# Substitutions in an antibody Fv directed at a bacterial RidA family protein

The surface that the antibody covered on this bacterial RidA family protein comprised a short, alanine-rich helix bearing an aspartate, the N-terminal loop leading into it, and two loops from further along the chain. It interspersed acidic side chains with nonpolar patches. All structures and binding outcomes described here were computed, and none was measured in an assay.

Target sequence: MTTRHMPDLGTLDYIPAAAMADLGFSSVVISDGLVFVSGVAPIQGPEFAIVGAGDLGSQCEYVLKVLAGSLESVGSSAREILDITVYLTGTTEIGSKYTEIAPQLAAFVGEDRPTATAVGVTSLFLPEQQIEIRAVAKVSQ

Starting Fv: VH: DVQLQESGPSLVKPSQTLSLTCSVTGDTIRVIGWSWIRKFPGNRLEYMGYVFPDGRTRYNPSLKSRISITRDTSKNQYYLDLNSVTTEDTATYYCANSYIVYWGQGTLVTVSA VL: DIVLTQSPATLSVTPGNSVSLSCRASQSVNRDLHWYQQKSHESPRLLIKAASILMSGIPSRFSGSGSGTDFTLSINSVETEDFGMYFCQQYYTTSLTFGGGTKLEIK

Backbone model:
């Protein structure tokens, strides 16, 4: 059975559900006990405003809050993450960007460490955007 | 910032097509589409519909097949056509972005014989 | 379509007093609700996004609350520049709709 969700994230004021629908995606899809979360970007509100322009750490912090809220809204959590993909803008040396946010990520996933990929890309949705995180989790037992 | 300006005729005869242009300037990179809204005498607002950069549209069902919203992305212009108008289409017409954060100045269109 | 019902239709107030305006949705819109102010001969101005988030440049006497179906715009200590029309608008669905408006006028 497959269900689709657009979580209410409260004052985080993430990308509106209507905008996701217009762009052709769901925030969260659940199928066969697996939770698929669309790539989370540091984009806020109906004006598509950047969060933390010029500040990778602030962008990461917001992205992780949205990811946590999305997982929790469907009965999952960061501890149930099985796989995480981190997209970072940059043509070279994304290792230093990853190292910069690694403490935030480690604190977020805790001791139940998921499989992980980090990759450099030339651009993301907004020109100021430096990070996007996609996750696959399981439902909590 | 995004700036929007409506233009077109202020008077249209019944049964004709009302045609308006929205000219857009400024930082449009964050805008995923453009909409038209009208305000009737008596202060009622009606969302008319919107168009995306790729040409897809969504229309208010109450306007059925009378409405067409199109764009010319090379000119940063967006267009409203409302067919077969009656005096009940007299309103101030606004363009805005899809989720209505930015508004144009508005243009009054009167439909009368 | 989601119907937004605003009440009261007209609200008379003496400057300096506080007021609350209501917007009720026919079904849940989560927090995806705008509040606009429109003064005579002006375009609408976005005051509050996401039910409670005050836009930059809007005076702090304005605040918004609510989620789901019941929403409130509050103005503490109304000033003469605040008189005009107030509209709510939902952007939860792609079929965007407005409330009928509340006219705030001097008592």
């Amino acid at each position: 059975m497959t269900t689709r969700h657009m979580p209410d994230l409260g004052t985080l004021d993430y990308i509106p559900a209507a905008a996701m629908a217009d762009l052709g995606f769901s925030s969260v899809v659940i199928s066969d006990g697996l939770v698929f979360v669309s790539g989370v970007a540091p984009i806020q509100g109906p004006e598509f405003a950047i969060v933390g322009a010029g500040d990778l750490g602030s962008q990461c912090e917001y992205v992780l809050k949205v990811l946590a809220g999305s997982l929790e809204s469907v009965g999952s959590s960061a501890r149930e993450i099985l796989d995480i993909t981190v997209y970072l803008t940059g043509t070279t040396e994304i290792g230093s960007k990853y190292t910069e946010i690694a403490p935030q990520l480690a604190a977020f996933v805790g001791e139940d460490r998921p499989t992980a990929t980090a990759v450099g890309v030339t651009s993301l949705f907004l020109p100021e955007q430096q990070i996007e995180i996609r996750a696959v989790a399981k439902v909590s037992q | 910032d995004v700036q929007l300006q409506e233009s077109g005729p202020s008077l249209v005869k019944p049964s004709q097509t009302l045609s308006l242009t929205c000219s857009v300037t400024g930082d449009t990179i964050r805008v995923i589409g453009w909409s038209w809204i009208r305000k009737f005498p008596g202060n009622r607002l009606e969302y008319m519909g919107y168009v995306f950069p790729d040409g897809r549209t969504r229309y208010n069902p109450s306007l059925k097949s009378r409405i067409s919203i199109t764009r010319d992305t090379s000119k940063n212009q967006y267009y409203l056509d409302l067919n077969s108008v009656t005096t009940e289409d007299t309103a101030t017409y606004y363009c805005a972005n899809s989720y209505i954060v930015y508004w144009g100045q508005g243009t009054l269109v009167t439909v009368s014989a | 379509d989601i119907v937004l019902t605003q009440s009261p239709a007209t609200l008379s107030v003496t400057p300096g007093n506080s007021v609350s305006l209501s917007c009720r949705a026919s079904q849940s819109v989560n927090r995806d609700l705008h509040w606009y102010q429109q003064k005579s001969h002006e375009s609408p101005r976005l005051l509050i996004k996401a039910a409670s988030i005050l836009m930059s440049g809007i005076p702090s006497r304005f605040s918004g609350s609510g989620s789901g179906t019941d929403f409130t715009l509050s103005i503490n200590s109304v000033e003469t520049e605040d008189f005009g029309m107030y509209f709510c608008q939902q952007y939860y669905t792609t079929s965007l709709t407005f409330g009928g408006g509340t006219k705030l006028e001097i008592k």

The prefixes H: and L: mark the binder's heavy and light chains, and residues without a prefix belong to the target. Numbering runs sequentially along each chain and follows no antibody scheme.

## H:Y99F/L:D32E

The first mutant, H:Y99F/L:D32E, ranked about level with the starting design. In CDR-H3, removing the hydroxyl of H:Tyr99 cost a hydrogen bond to Asp22, but the ring stayed against Ala18, Ala19 and Pro46 and added Pro16 and Phe48. In CDR-L1, the longer L:Glu32 reached Pro16 and hydrogen-bonded to the backbone of Ala17, a residue the aspartate had only grazed. Gains and losses may have cancelled, and the starting design was retained.

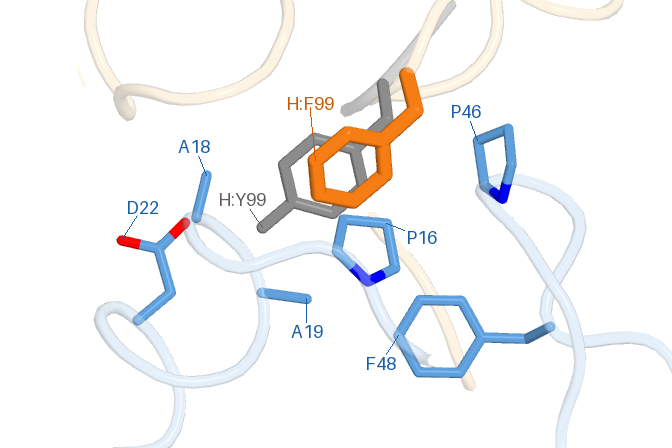
H:Y99F beside Ala18, Asp22 and Pro46, with the old side chain gray, the new one orange and target residues blue. The close-ups each come from a single predicted structure, whose polar contacts are dashed; some don't hold up in repeat predictions, and the text doesn't count them.

## H:R30N/H:I32L/H:D54S

Combining H:R30N and H:I32L in CDR-H1 with H:D54S in CDR-H2 gave a mutant that ranked better and became the best design so far. The contacts offered little explanation. H:Asn30 gave up the arginine's salt bridge to Glu128 and its hold on Phe48, H:Leu32 kept Phe48 but left Leu23, and neither residue at H:54 steadily engaged the target. The only gain was H:Val31 settling against Phe125.

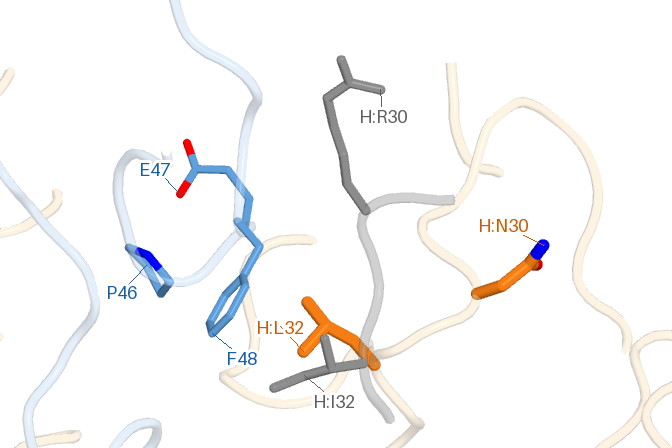
H:R30N/H:I32L near Pro46, Glu47 and Phe48, with the old binder superimposed on the new pose.

## H:L32V/H:R56V/L:T94A

The mutant H:L32V/H:R56V/L:T94A ranked worse and was set aside. H:Val32 still met Phe48, but valine at H:56 in CDR-H2 could not replace the arginine's hydrogen bond to the Asp22 backbone. In CDR-L3, L:Ala94 merely brushed Ala18, where threonine had rested. Either loss could have contributed.

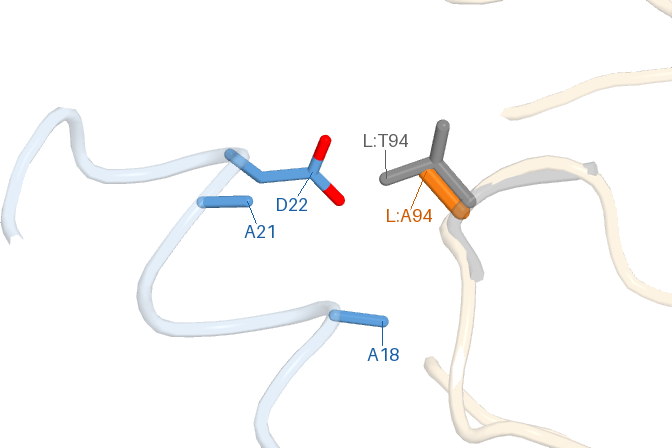
L:T94A beside Ala18, Ala21 and Asp22.

## H:I29M/L:R31K/L:T94Y

With H:I29M/L:R31K/L:T94Y, the Fv ranked worse than the best design so far. H:Met29 lost the isoleucine's contact with Phe48 and scarcely reached Leu126, while L:Tyr94 no longer held Ala18. In CDR-L1, L:Lys31 stayed on Gly10 but lacked the arginine's salt bridge to Asp8, so conserving the charge did not conserve the interaction.

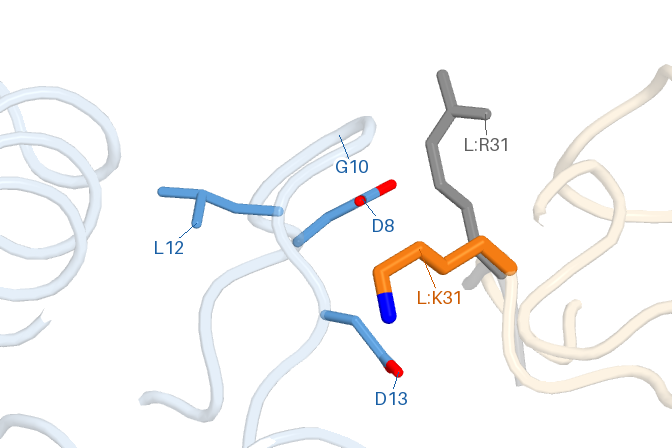
L:R31K with Asp8, Gly10, Leu12 and Asp13.

## H:G33A/L:D32F

The pair H:G33A/L:D32F ranked better and was carried forward. Whereas L:Asp32 had only skimmed Pro16 and Ala17, phenylalanine lay against both and against Met6. Nearby, L:Tyr92 gained Met6, and L:Tyr91 formed a main-chain hydrogen bond with Ala18. An aromatic ring plausibly suited this nonpolar patch better than a carboxylate. Neither residue at H:33 in CDR-H1 made a lasting contact, although an indirect contribution remained possible.

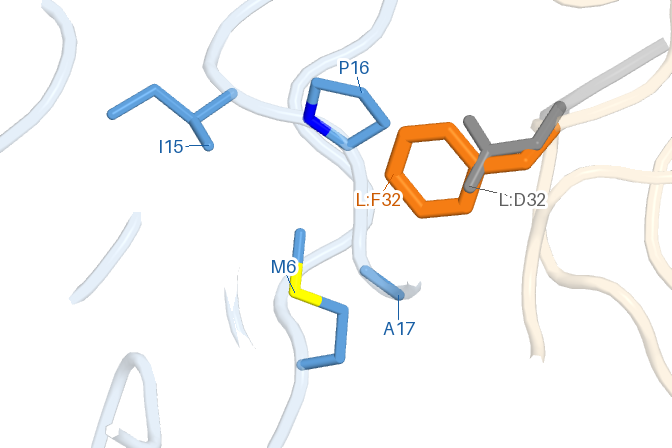
L:D32F with Met6, Ile15, Pro16 and Ala17.

## H:L32Y/H:Y50F/L:T94S

Introducing H:L32Y/H:Y50F/L:T94S produced a mutant that ranked far worse. It could not be placed reliably on the target, so only the old contacts offered clues. H:Tyr50 in CDR-H2 had hydrogen-bonded to Asp22, which a phenylalanine side chain cannot do. Tyrosine may also have been too bulky where H:Leu32 met Phe48, and serine offered less surface than L:Thr94 to Ala18 and Asp22.

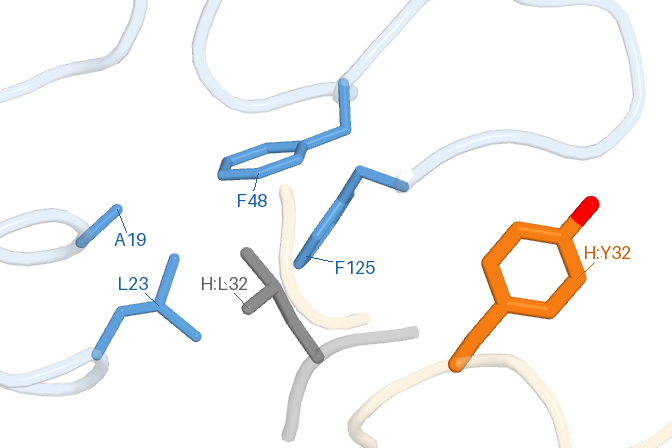
H:L32Y superimposed on the earlier design's pose, among Ala19, Leu23, Phe48 and Phe125.

## H:L32I/H:V101T/L:L96Y

The combination H:L32I/H:V101T/L:L96Y ranked worse and was not kept. H:Ile32 preserved the contact with Phe48. In CDR-H3, the more polar H:Thr101 retained Glu47 but lost the valine's contact with Pro46. In CDR-L3, L:Tyr96 engaged Ala18 more fully than leucine had, yet the main-chain bond from L:Tyr91 to that residue disappeared, perhaps because the larger ring shifted the loop.

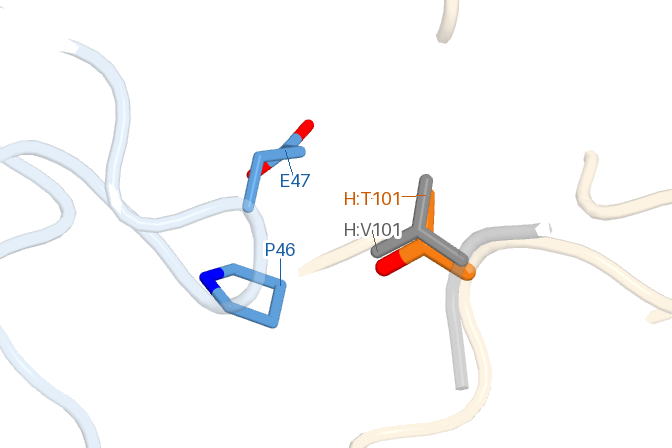
H:V101T beside Pro46 and Glu47.

## H:I29S

On its own, H:I29S in CDR-H1 ranked better and joined the best design so far. The isoleucine had by then been only marginally in touch with Leu126, and serine made no stable contact. Its neighbour H:Asn30, however, now lay against Phe48 and hydrogen-bonded to its backbone, while H:Val31 left Phe125. The benefit was probably indirect, with a small polar residue letting the loop settle differently.

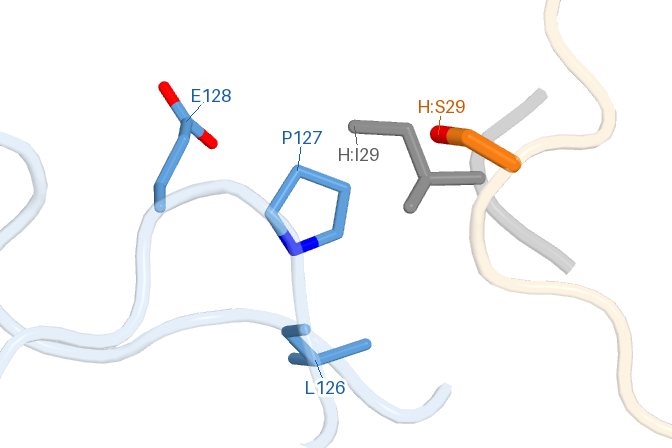
H:I29S near Leu126, Pro127 and Glu128.

## L:F32V

The single substitution L:F32V ranked worse. Phenylalanine had spanned Met6, Pro16 and Ala17, whereas valine hardly reached Pro16, and L:Asn30 lost its hydrogen bond to the Pro7 backbone. Hydrophobicity alone thus appeared insufficient without the size to cover the patch.

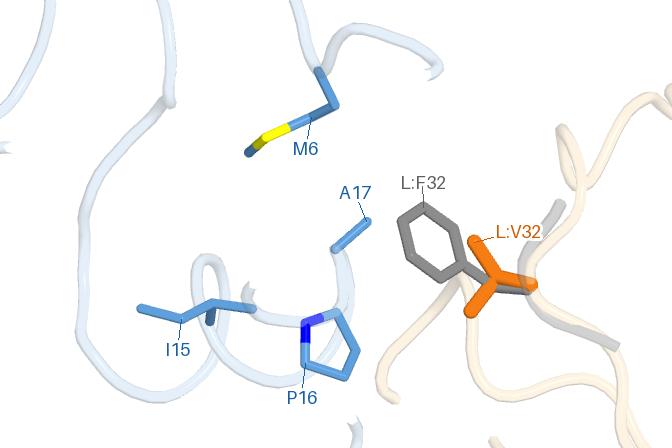
L:F32V with Met6, Ile15, Pro16 and Ala17.

## H:R56H/L:R31A

Replacing two arginines in H:R56H/L:R31A gave a design that ranked worse. H:His56 did not maintain the hydrogen bond to the Asp22 backbone. L:Ala31 only grazed Asp8 and gave up Gly10, including a backbone hydrogen bond. The links from L:Asn30 to Pro7 and from L:Phe32 to Met6 also vanished, suggesting a wider loosening of CDR-L1, although the two substitutions' effects could not be separated.

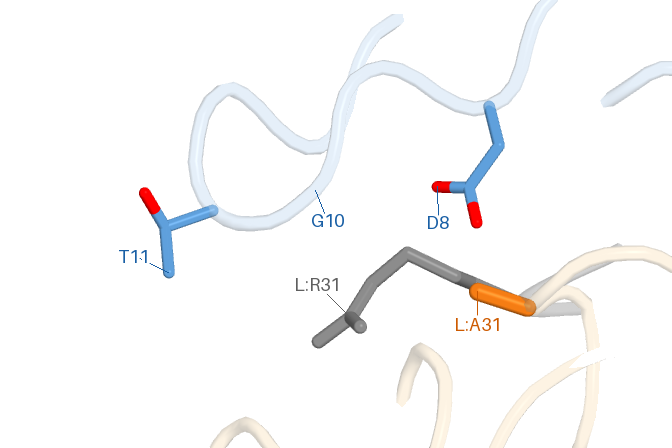
L:R31A beside Asp8, Gly10 and Thr11.

## H:Y50F/H:Y99E/H:V101T

The heavy-chain mutant H:Y50F/H:Y99E/H:V101T ranked far worse, and no dependable model of its complex emerged. Both tyrosines had hydrogen-bonded to Asp22, and H:Val101 had rested on Pro46 and Glu47. Removing both hydroxyls while bringing a glutamate near Asp22 probably exchanged attraction for repulsion. H:Y50F had also appeared in the earlier mutant that could not be placed, but it was not tested alone.

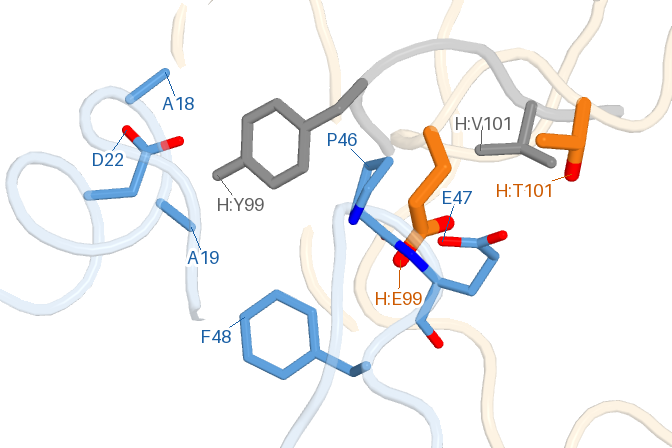
H:Y99E/H:V101T superimposed on the earlier design's pose, near Ala18, Asp22, Pro46 and Glu47.

## L:R31F

With L:R31F as its only substitution, the Fv ranked far worse. The ring still touched Asp8, but the arginine's packing and backbone hydrogen bond at Gly10 were gone, as was the bond from L:Asn30 to Pro7. A new contact between H:Tyr99 and Phe48 did not compensate. This acidic loop seemed to prefer a flexible, positively charged hydrogen-bond donor to nonpolar bulk.

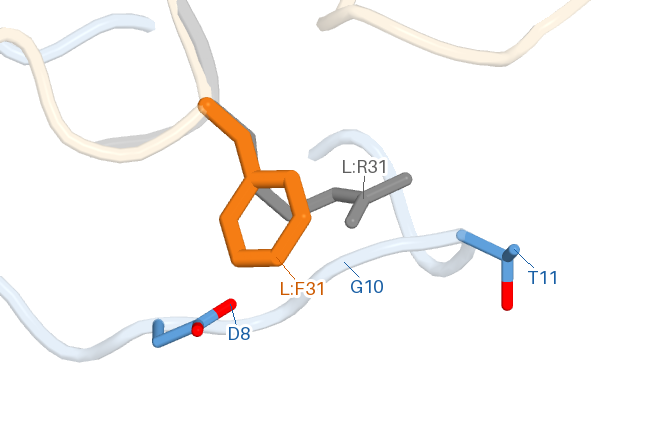
L:R31F beside Asp8, Gly10 and Thr11.

## H:Y99M

The mutant carrying H:Y99M ranked worse than the best design so far. Methionine kept Ala18 and picked up Pro16 and Pro46, but lost Ala19 and the hydrogen bond to Asp22. Because phenylalanine had been tolerated here, albeit alongside another substitution, the aromatic ring may have mattered more than the hydroxyl.

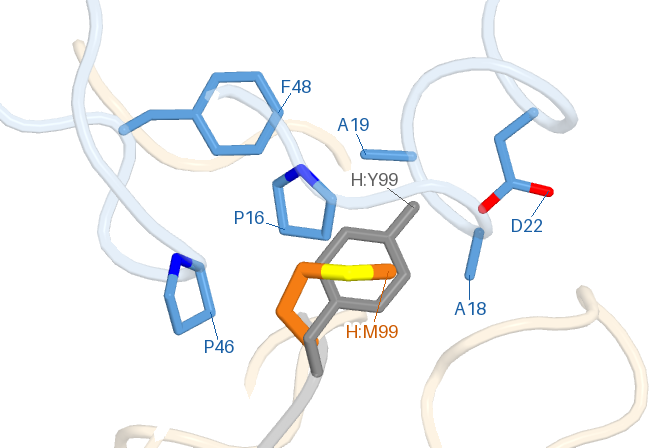
H:Y99M among Pro16, Ala18, Ala19, Asp22 and Pro46.

## H:S29N/L:F32D

Together, H:S29N and the reversion L:F32D ranked worse. H:Asn29 added only glancing contacts with Leu126 and Pro127. L:Asp32 left Met6 and made little contact with Pro16 and Ala17. The hydrogen bonds from L:Asn30 to Pro7 and from L:Tyr91 to Ala18 were lost, and H:Val101 parted from Glu47. Given the result for valine, removal of the ring was the likelier cause.

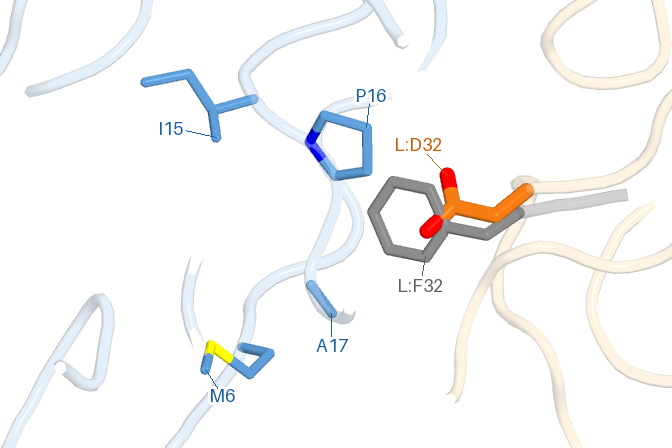
L:F32D with Met6, Ile15, Pro16 and Ala17.

## H:R58Y/H:S98N/L:I53V

The design bearing H:R58Y/H:S98N/L:I53V ranked worse. In CDR-H2, H:Tyr58 offered nothing in place of the arginine's salt bridge to Asp22, and H:Asn98 in CDR-H3 remained peripheral, like the serine. In CDR-L2, L:Val53 kept Thr11 but lost Asp13, which L:Ala50 now touched. The missing charge pair was a plausible cause, though not an isolated one.

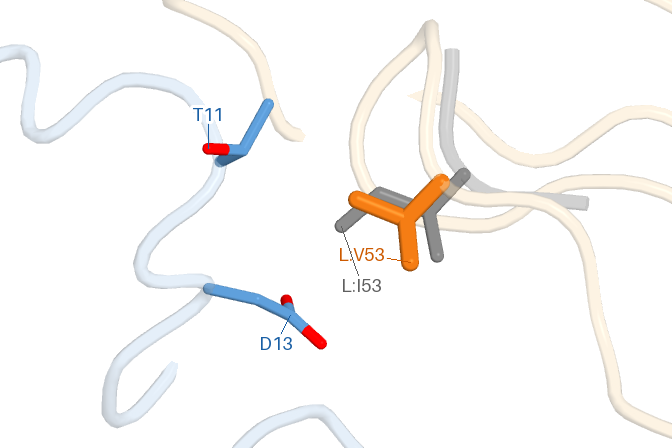
L:I53V beside Thr11 and Asp13.

## H:Y50R/H:Y99F/L:T93V

The substitutions H:Y50R/H:Y99F/L:T93V left the ranking essentially unchanged and were not adopted. Both tyrosine hydrogen bonds to Asp22 were removed, but H:Arg50 formed a salt bridge to it, which may have compensated. H:Phe99 held Ala18 and Ala19 and added Pro46. In CDR-L3, L:Val93 brushed Ala18 as threonine had, while L:Thr94 exchanged Ala18 for Ala21.

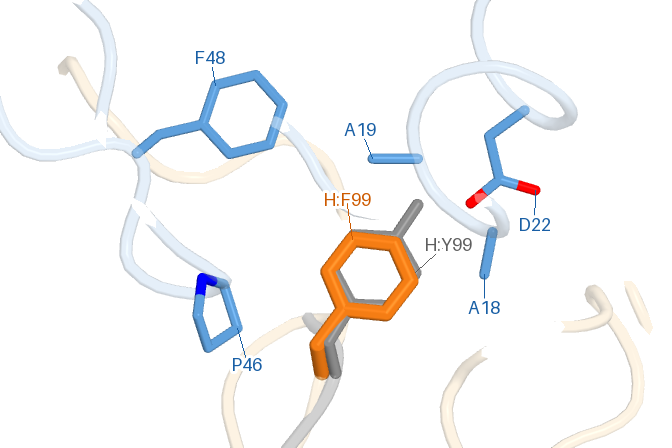
H:Y99F among Ala18, Ala19, Asp22, Pro46 and Phe48.

## H:I29S/H:R30N/H:I32L/H:G33A/H:D54S/L:D32F

The best design overall carried these six substitutions. It ranked far better than the starting Fv, and its interface was predicted with confidence.

Final Fv: VH: DVQLQESGPSLVKPSQTLSLTCSVTGDTSNVLAWSWIRKFPGNRLEYMGYVFPSGRTRYNPSLKSRISITRDTSKNQYYLDLNSVTTEDTATYYCANSYIVYWGQGTLVTVSA VL: DIVLTQSPATLSVTPGNSVSLSCRASQSVNRFLHWYQQKSHESPRLLIKAASILMSGIPSRFSGSGSGTDFTLSINSVETEDFGMYFCQQYYTTSLTFGGGTKLEIK

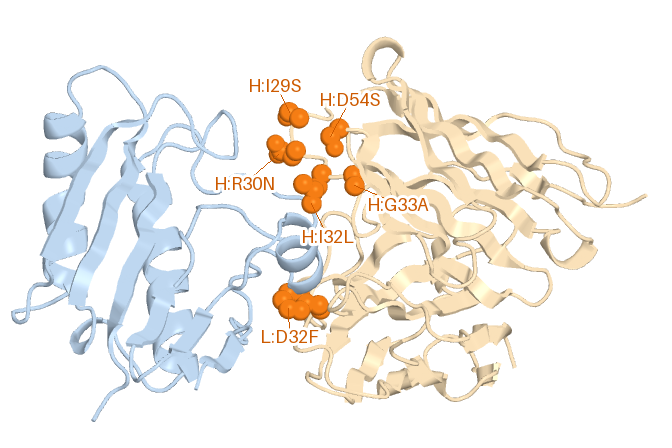
The final complex, with the target pale blue, the binder pale orange and side chains that differ from the start as orange spheres.

The predictions favored surrounding Asp22 with hydrogen-bond donors and positive charge, supplied by H:Tyr50, H:Arg56, H:Arg58 and H:Tyr99. Arginine at H:50 and phenylalanine at H:99 were tolerated in combination. Along the N-terminal stretch, they favored arginine at L:31 for Asp8 and Gly10, and a large nonpolar ring at L:32 for Met6, Pro16 and Ala17. L:Tyr91 and L:Tyr92 bonded to the Ala18 backbone, and the framework residue L:Lys49 paired with Asp13 and Glu47, though these three were never varied.

Around Pro46, Glu47 and Phe48, the preferred design had aliphatic side chains at H:32 and H:101, with a small residue at H:29 that apparently let H:Asn30 reach the target. The predictions argued against removing polar partners of Asp22 without compensation, placing an acid beside it, replacing the arginine at L:31, or putting a short side chain at L:32.